# A nanobody at the surface of 3-oxoacyl-(acyl-carrier-protein) reductase

The target is a bacterial 3-oxoacyl-(acyl-carrier-protein) reductase, with the sequence MTHRVALITGGAKGIGRGIALDLAQQQWCVAICYRTSAAEAEETARAIEARGGRALTRRCDVSEPTAAREFAATVEKEWGHIDALINGAGPYHRVNLFDETVAGWNEMFDGNLHPIFYLAQAVAPGMKARKYGRIITFSMANTEQMVSQPDVTAHYIAKAGVLILTRTLAKLLAPHGITVNTISPGFIDSGSAPPEELAGMTKRIPAGYIGTVDDVVAAVRFLLGDDARYVNGANIQISGAWGI

The starting nanobody, numbered sequentially along the chain shown rather than by an antibody scheme, is QVQLVESGGGSVQAGGSLRLSCAASGNIDSILVMGWFRQGPGKEREGVASIKVISGATYYTDSVKGRFTISQDNAKNTIYLQMNSLKPEDTAMYFCAGSEISITKALKPEQYDYWGRGTQVTVSS

The structures and the changes in binding described here are all computed predictions; none has been measured.

## Ser102 and the edge of the first loop

The first mutant carries two replacements, S30A in CDR1 and S102N in CDR3. With S30A and S102N, this binder is predicted to grip the target worse, so the starting nanobody remains the parent sequence. In that parent, the binder's Ser30 makes only marginal contact with the target's Arg59. Its Ser102 hydrogen-bonds to Glu42, on a target helix, and pairs backbone to backbone with Thr57, on a neighboring strand. Asn102 keeps the backbone pairing but turns its side chain to Thr57, giving up Glu42. The binder's Ser55 picks up a hydrogen bond to Glu42, while Ile101 gains contact with Thr74 and loses Arg58. The larger amide perhaps fits less well between helix and strand, though the effect of S30A is not separated from it.

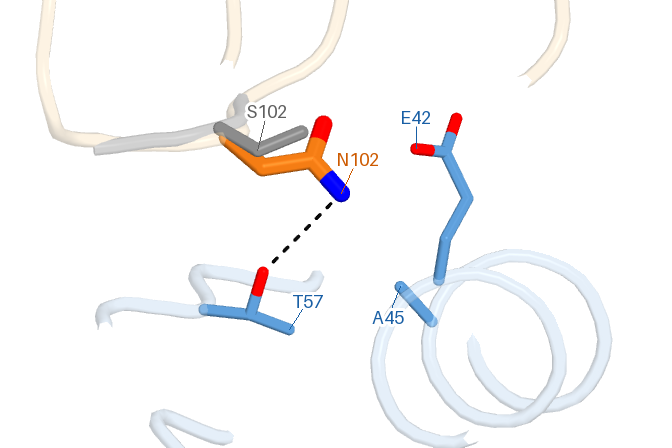
S102N in close-up, with the old side chain in gray, the new one in orange and the target's Glu42, Ala45 and Thr57 in blue. Only one of the repeated predictions is pictured each time, with dashes for its possible hydrogen bonds; the text follows the consensus of the predictions, so the two can differ.

The next mutant combines D29W, in CDR1, with S102A. Flag on D29W with S102A: possible affinity loss, and a large one by prediction. The parent sequence stands. Asp29 only grazes the target's Arg59, and Trp29 finds no steady contact at all. Ala102 retains the backbone pairing with Thr57 but has no side-chain group to hydrogen-bond with Glu42. Lys52 of the binder forms a salt bridge with Glu42 instead, which evidently does not compensate in the model. The lost hydrogen bond is a plausible contributor, but the pair cannot be divided.

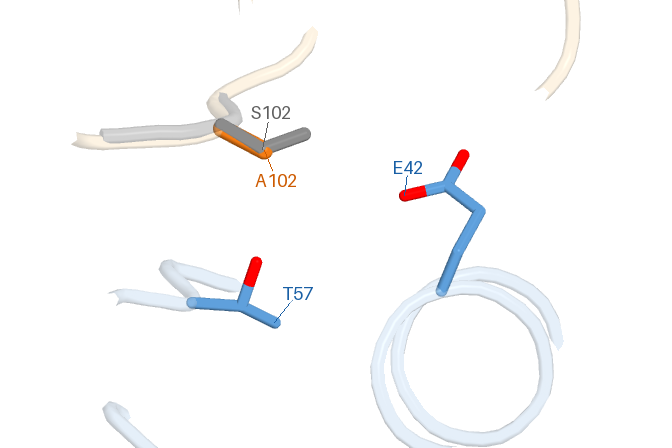
S102A in close-up, with the target's Glu42 and Thr57.

Two tyrosines come next: S55Y in CDR2 and S102Y in CDR3. S55Y and S102Y together likely leave complex formation about where it was, and the parent sequence is kept. Ser55 has only slight contact with the target's Arg46. Tyr55 lies against Ala39, Glu42, Glu43 and Arg46 and hydrogen-bonds to Glu43. Tyr102 gives up the hydrogen bond to Glu42 but covers Glu42, Ala45, Glu49 and Thr57, adds a hydrogen bond to Glu49 and keeps the backbone pairing. Against these gains, Glu100 loses its salt bridge with Arg58, Ile54 loses Glu42, and Ile103 exchanges Trp79 for Leu56. The new aromatic surface may simply be offset by what is displaced elsewhere.

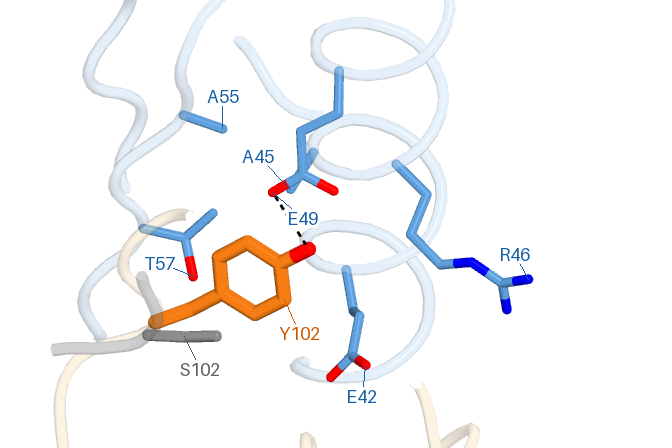
S102Y in close-up, with the target's Glu42, Ala45, Arg46, Glu49, Ala55 and Thr57.

## Along CDR3, from Ile101 to Glu110

The following mutant carries I101D and E110L, both in CDR3. In mutant I101D with E110L, target binding is predicted to be diminished, and the parent sequence does not change. Ile101 rests against Leu56 and Arg58 on the target's strands. Asp101 replaces that with a salt bridge to Arg58 and contact with Thr74, so a greasy contact with Leu56 is exchanged for charge. Glu110 offers its backbone to the target's Lys77, and Leu110 does the same, as a backbone bond need not depend on the side chain. The likeliest inference is that the new ion pair does not repay the lost hydrophobic contact, although E110L also removes a negative charge near Lys77.

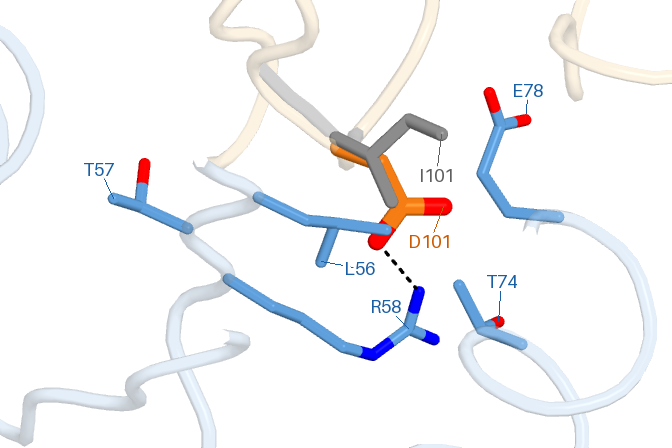
I101D in close-up, with the target's Leu56, Thr57, Arg58, Thr74 and Glu78.

S30Q in CDR1 is then joined to T104G in CDR3. S30Q and T104G, when placed in the parent sequence, are predicted to shift binding to the target strongly and unfavorably, and neither is retained. Gln30 touches Arg59 as lightly as Ser30 did. Thr104 hydrogen-bonds to Glu49 on the target helix, whereas Gly104, without a side chain, only brushes Glu49 and Ala55. Losses also appear at a distance: Leu32 leaves Tyr34, Ser102 leaves Glu42, and the backbone bond from Glu110 to Lys77 disappears. Glycine's flexibility may loosen the loop, which would suit such scattered losses.

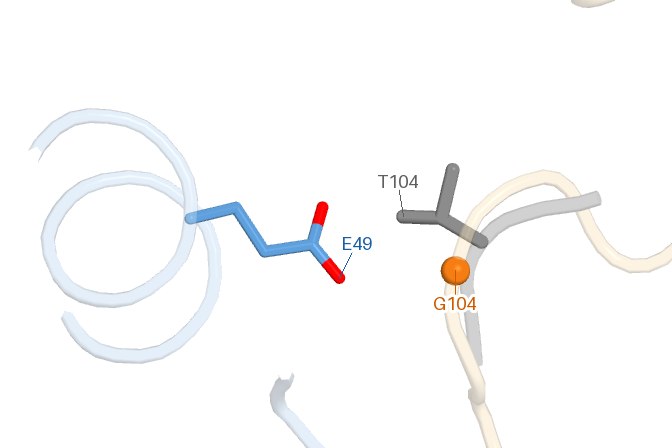
T104G in close-up, with the target's Glu49.

## The hydrophobic side chains of CDR1 and CDR2

Three replacements arrive together in the next mutant: L32D in CDR1, I54A in CDR2 and S102D in CDR3. With L32D, I54A and S102D, this binder is predicted to grip the target far worse, and the parent sequence is unchanged. In the parent, Leu32 covers Tyr34 of the target, Ile54 sits on Ala38, Ala39 and Glu42, and Ser102 bonds to Glu42. The model cannot place the mutant reliably, so there are no new contacts to interpret. An aspartate at 102 would put negative charge beside Glu42, a likely source of repulsion, but the three changes cannot be ranked.

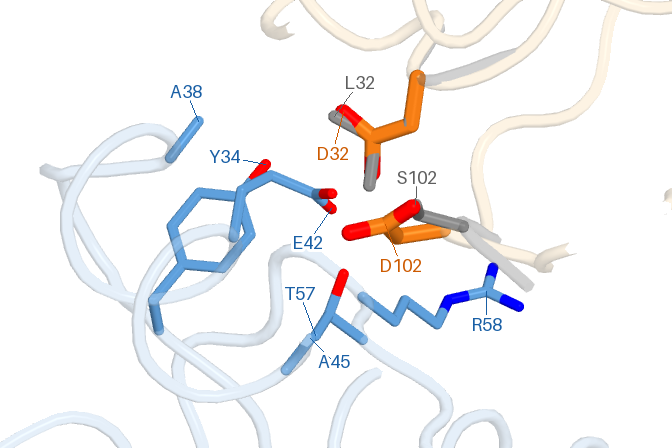
S102D and L32D laid onto the parent's pose, with the target's Tyr34, Ala38, Glu42, Ala45, Thr57 and Arg58.

The next mutant has L32R, I54E and I103V. Flag on L32R, I54E and I103V: possible affinity loss, again predicted to be large, and the parent sequence stays. Arg32 hydrogen-bonds to Tyr34 where Leu32 packed against it. Glu54 still lies along Ala39 and Glu42 but no longer reaches Ala38. Val103 keeps Glu78, gains Leu56 and loses Trp79. New polar links form from Lys52 to Glu42 and Glu49, and from Tyr59 to Glu49, while Glu100 loses Arg58 and Glu110 loses Lys77. Glu54 places like charge next to Glu42, which probably counts against it, though its share of the loss is unknown.

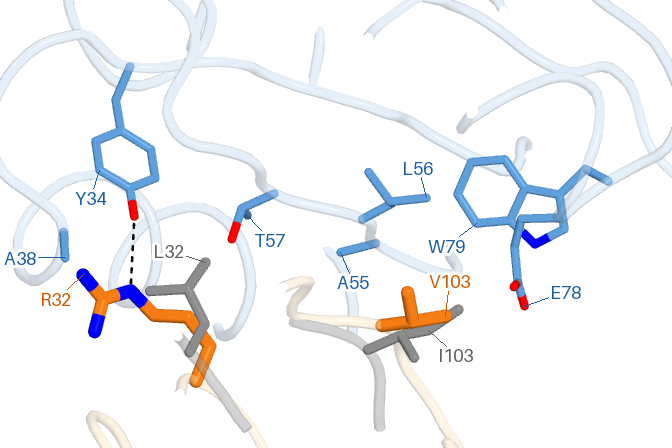
I103V and L32R in close-up, with the target's Tyr34, Ala38, Ala55, Leu56, Thr57, Glu78 and Trp79.

K52R and I54K, both in CDR2, form the next pair. K52R with I54K likely disfavors complex formation, so the parent sequence is retained. Lys52 barely reaches Glu42, whereas Arg52 forms salt bridges with Glu42 and Glu49, and its side chain hydrogen-bonds to the backbone of Ala55. Lys54 keeps contact with Ala38 and Glu42 but leaves Ala39. Elsewhere, Glu100 loses its salt bridge with Arg58, Glu110 its backbone bond to Lys77, and Ile103 its contact with Trp79. A charged side chain is probably a poor substitute for isoleucine against the helix's alanines, even with Glu42 close by.

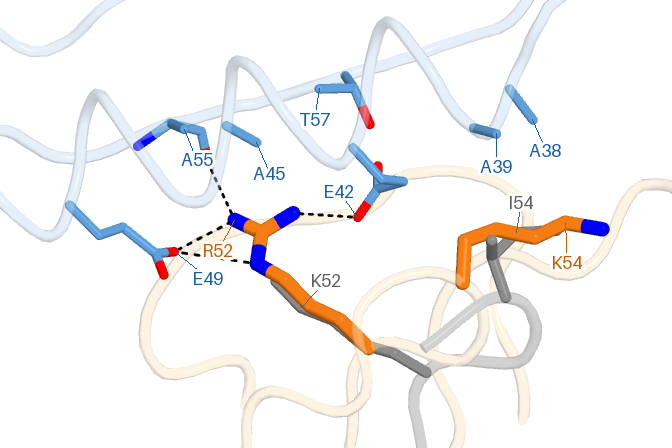
I54K and K52R in close-up, with the target's Ala38, Ala39, Glu42, Ala45, Glu49, Ala55 and Thr57.

The mutant that follows joins L32Y in CDR1 to E100L in CDR3. In mutant L32Y with E100L, target binding is predicted to be greatly diminished, and the parent sequence carries on. Leu32 packs against Tyr34, and Glu100 holds Arg58 through a salt bridge. No dependable pose emerges for the mutant. Leucine cannot form the salt bridge, which offers a partial reason, but the contribution of Tyr32 remains open.

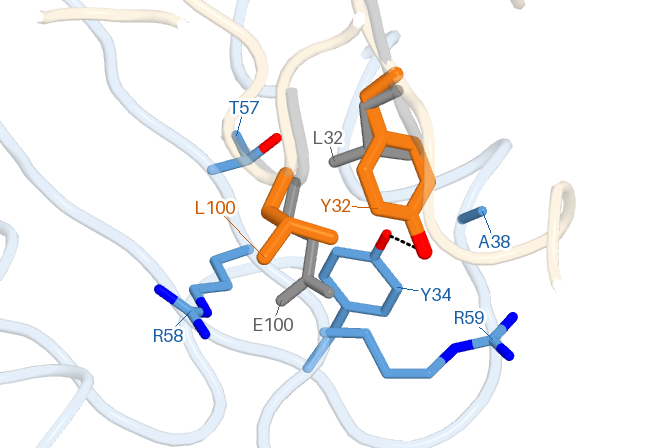
L32Y and E100L in close-up, with the target's Tyr34, Ala38, Thr57, Arg58 and Arg59.

Position 32 changes again in L32Q, accompanied by S55N in CDR2. L32Q and S55N, when placed in the parent sequence, are predicted to shift binding to the target unfavorably, and both are set aside. Gln32 hydrogen-bonds to Tyr34 in place of leucine's packing. Asn55 makes faint contact with Glu42, much as Ser55 does with Arg46. Lys52 gains a salt bridge with Glu42. The polar amide seems a weaker partner than leucine for the aromatic Tyr34, with the caveat that S55N is changed too.

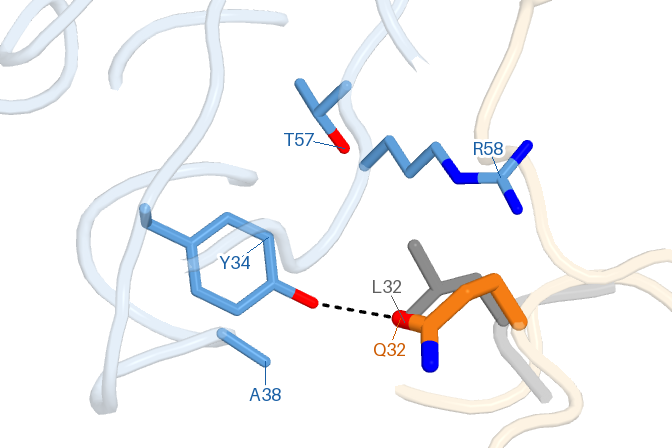
L32Q in close-up, with the target's Tyr34, Ala38, Thr57 and Arg58.

## CDR2 on the helix, and Lys108 near Glu78

The next mutant combines V33T in CDR1, I54V in CDR2 and K108R in CDR3. With V33T, I54V and K108R, this binder is predicted to grip the target better. All three are carried forward in a new parent sequence. Position 33 has no steady contact with the target before or after. Val54 holds the same Ala38, Ala39 and Glu42 as Ile54. Lys108 has no steady partner, whereas Arg108 forms a salt bridge with Glu78. Leu32 also reaches Arg58, and Lys52 pairs with Glu42. The added ion pairs are a reasonable explanation, but credit cannot be assigned to any one replacement.

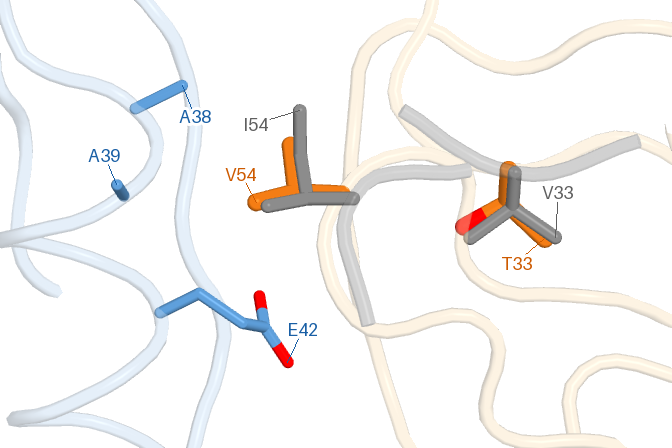
I54V and V33T in close-up, with the target's Ala38, Ala39 and Glu42.

K52R returns in the next mutant, now with S55W beside it in CDR2. Flag on K52R with S55W: possible affinity gain. Both replacements enter the parent sequence. Lys52 pairs with Glu42, while Arg52 pairs with Glu49. Ser55 hardly touches Glu42, whereas Trp55 spreads over Ala45, Arg46 and Glu49. Leu32 exchanges Arg58 for Thr57. The broad aromatic surface along the helix probably helps, although Arg52 changes at the same time.

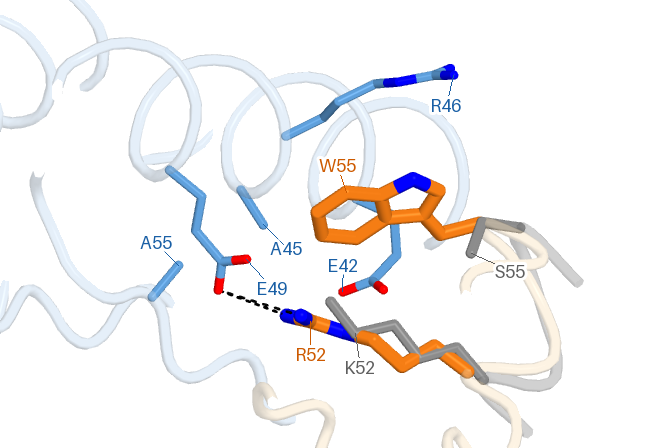
S55W and K52R in close-up, with the target's Glu42, Ala45, Arg46, Glu49 and Ala55.

## CDR1 and the Glu49 side of CDR3

The next mutant brings L32F and T104H. L32F with T104H likely disfavors complex formation, by a wide margin in the prediction, and the parent sequence stays. Leu32 lies against Tyr34 and Thr57, but Phe32 moves to Ala38 and leaves both. Thr104 hydrogen-bonds to Glu49, whereas His104 only skims Glu49 and Ala55. Ser30 loses a hydrogen bond to Arg59, and Ile103 loses Trp79. Phenylalanine is as greasy as leucine, so its greater bulk may be the difficulty, though T104H could share the blame.

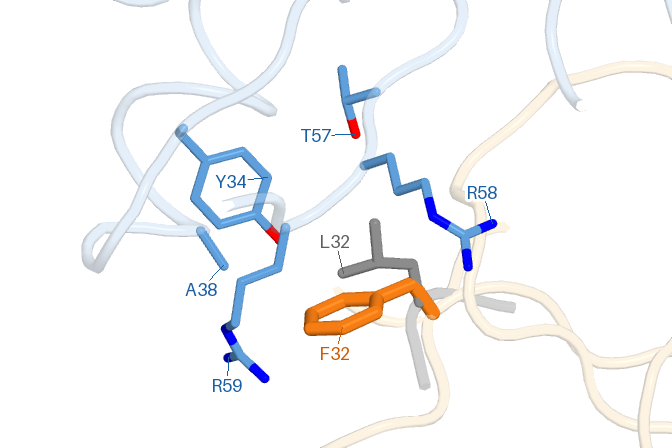
L32F in close-up, with the target's Tyr34, Ala38, Thr57, Arg58 and Arg59.

S30W in CDR1 and W55D in CDR2 are tried next. In mutant S30W with W55D, target binding is predicted to be greatly diminished, and Ser30 and Trp55 remain. Trp30 packs against Arg59 where Ser30 hydrogen-bonds to it. Asp55 merely grazes Arg46, so the coverage of Ala45 and Glu49 is gone. Leu32 loses Tyr34 and Thr57, and Val54 loses Ala38, while the Arg108 side chain gains a hydrogen bond to the backbone of Glu78. Asp55 removes a large aromatic surface and adds negative charge near Glu49, a likely but unisolated cause.

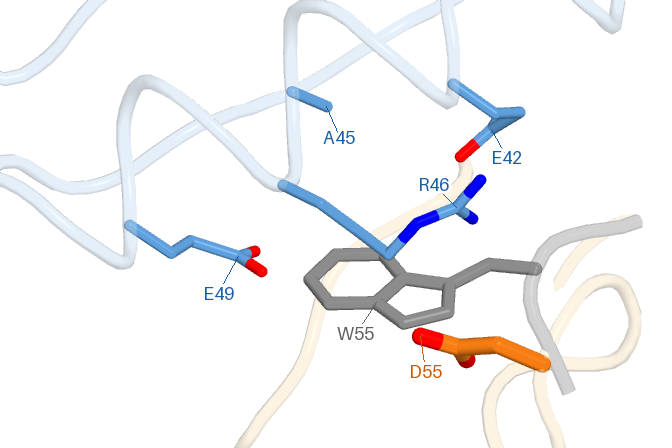
W55D in close-up, with the target's Glu42, Ala45, Arg46 and Glu49.

The next mutant pairs S30G with T104K. S30G and T104K, when placed in the parent sequence, are predicted to shift binding to the target favorably, and both are carried forward. The contacts do not readily show why. Gly30 has only marginal contact with Arg59, losing serine's hydrogen bond. Lys104 lightly touches Glu49 and Ala55, losing threonine's bond to Glu49. A positive charge near the acidic Glu49 may be favorable without a defined salt bridge, but this is tentative.

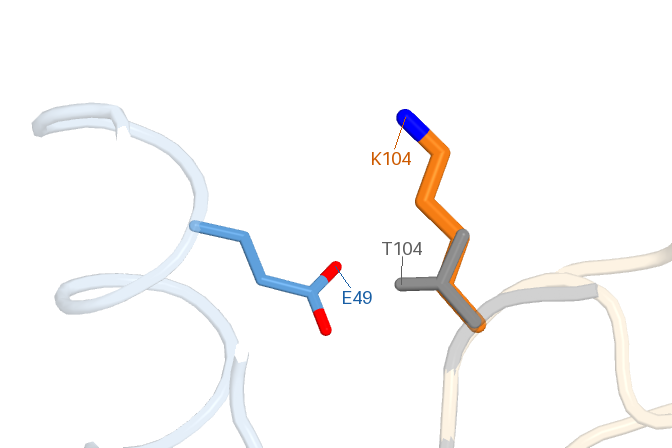
T104K in close-up, with the target's Glu49.

## Leu32, Ser102 and Ile103 revisited

L32Y appears again, this time with S102H in CDR3. With L32Y and S102H, this binder is predicted to grip the target far worse, and the parent sequence is unaltered. Leu32 covers Tyr34 and Thr57, and Ser102 bonds to Glu42 and pairs with the backbone of Thr57. The model gives no trustworthy placement for the mutant, so its contacts cannot explain the result. Both new side chains are larger than those they replace, and crowding is one possibility.

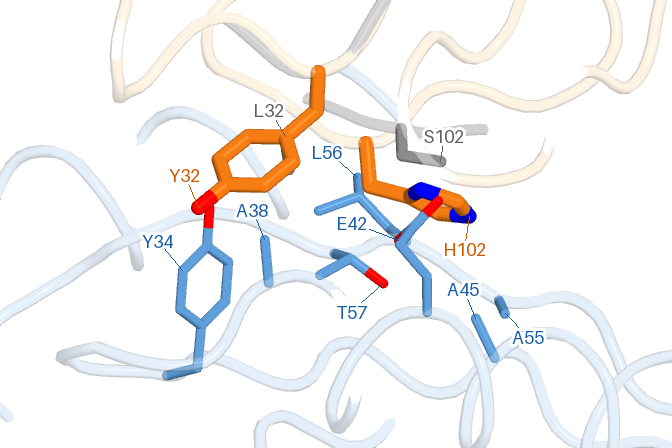
S102H and L32Y laid onto the parent's pose, with the target's Tyr34, Ala38, Glu42, Ala45, Ala55, Leu56 and Thr57.

R52Y in CDR2 and I103L in CDR3 make up the next mutant. Flag on R52Y with I103L: possible affinity loss, predicted to be large, and the parent sequence is kept. Arg52 forms a salt bridge with Glu49, and Ile103 packs against Leu56, Glu78 and Trp79. The mutant, too, lacks a reliable pose. Tyrosine cannot replace arginine's positive charge opposite Glu49, which may contribute, but the effect of I103L is not known separately.

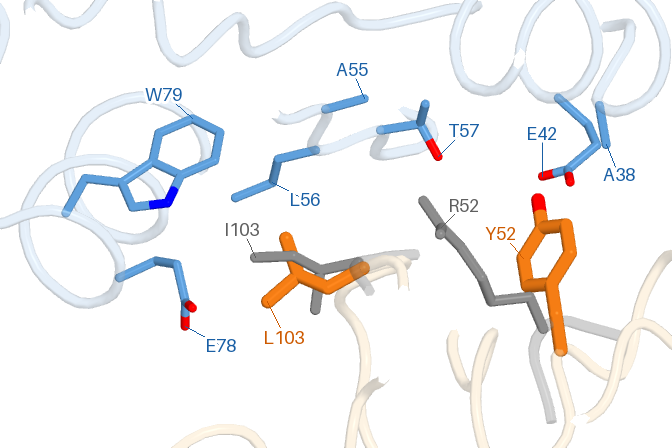
I103L and R52Y in close-up, with the target's Ala38, Glu42, Ala55, Leu56, Thr57, Glu78 and Trp79.

The best design overall is therefore the parent sequence carrying S30G, V33T, K52R, I54V, S55W, T104K and K108R, and it is predicted to bind far better than the starting nanobody: QVQLVESGGGSVQAGGSLRLSCAASGNIDGILTMGWFRQGPGKEREGVASIRVVWGATYYTDSVKGRFTISQDNAKNTIYLQMNSLKPEDTAMYFCAGSEISIKKALRPEQYDYWGRGTQVTVSS

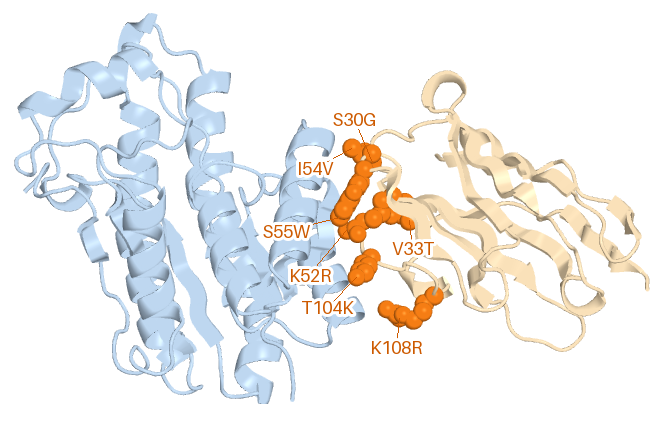
The whole final complex, with the target in pale blue, the binder in pale orange and the side chains that differ from the start as orange spheres.

## What this target asks of a binder

The predictions favor a binder that lays hydrophobic side chains on the target's helix and strands and sets positive charge against its acidic residues. At position 54, a compact branched side chain, isoleucine or valine, suits Ala38 and Ala39; the mutants with alanine, glutamate or lysine there all fare worse, though always with other changes. At 55, tryptophan is favored over the helix around Ala45, Arg46 and Glu49. Tyrosine appears tolerable in its one pairing, while the mutants with asparagine and aspartate lose ground.

Leucine is the safest choice at 32, beside Tyr34 and Thr57. Every mutant that replaces it is predicted to be worse, whether the newcomer is charged, polar or aromatic, so greasiness alone does not seem sufficient. Ile101 and Ile103 are best kept against Leu56 and Trp79, though neither is tested alone.

Arginine at 52 and 108 matches Glu49 and Glu78, but the gain is not automatic, since K52R beside I54K is predicted to be worse. Lysine at 104 is compatible with a better design near Glu49, for reasons that remain uncertain. Glu100 is worth retaining for Arg58. Ser102, small and able to reach Glu42 while pairing with Thr57, is also best kept: tyrosine is the only replacement there whose mutant holds level, and it comes with S55Y.

What the predictions advise against is negative charge near Glu42 and Glu49, polar or bulky substitutes for Leu32, and trading hydrophobic contacts for new ion pairs. Because every mutant changes more than one residue, these remain preferences of the model, to be tested one replacement at a time.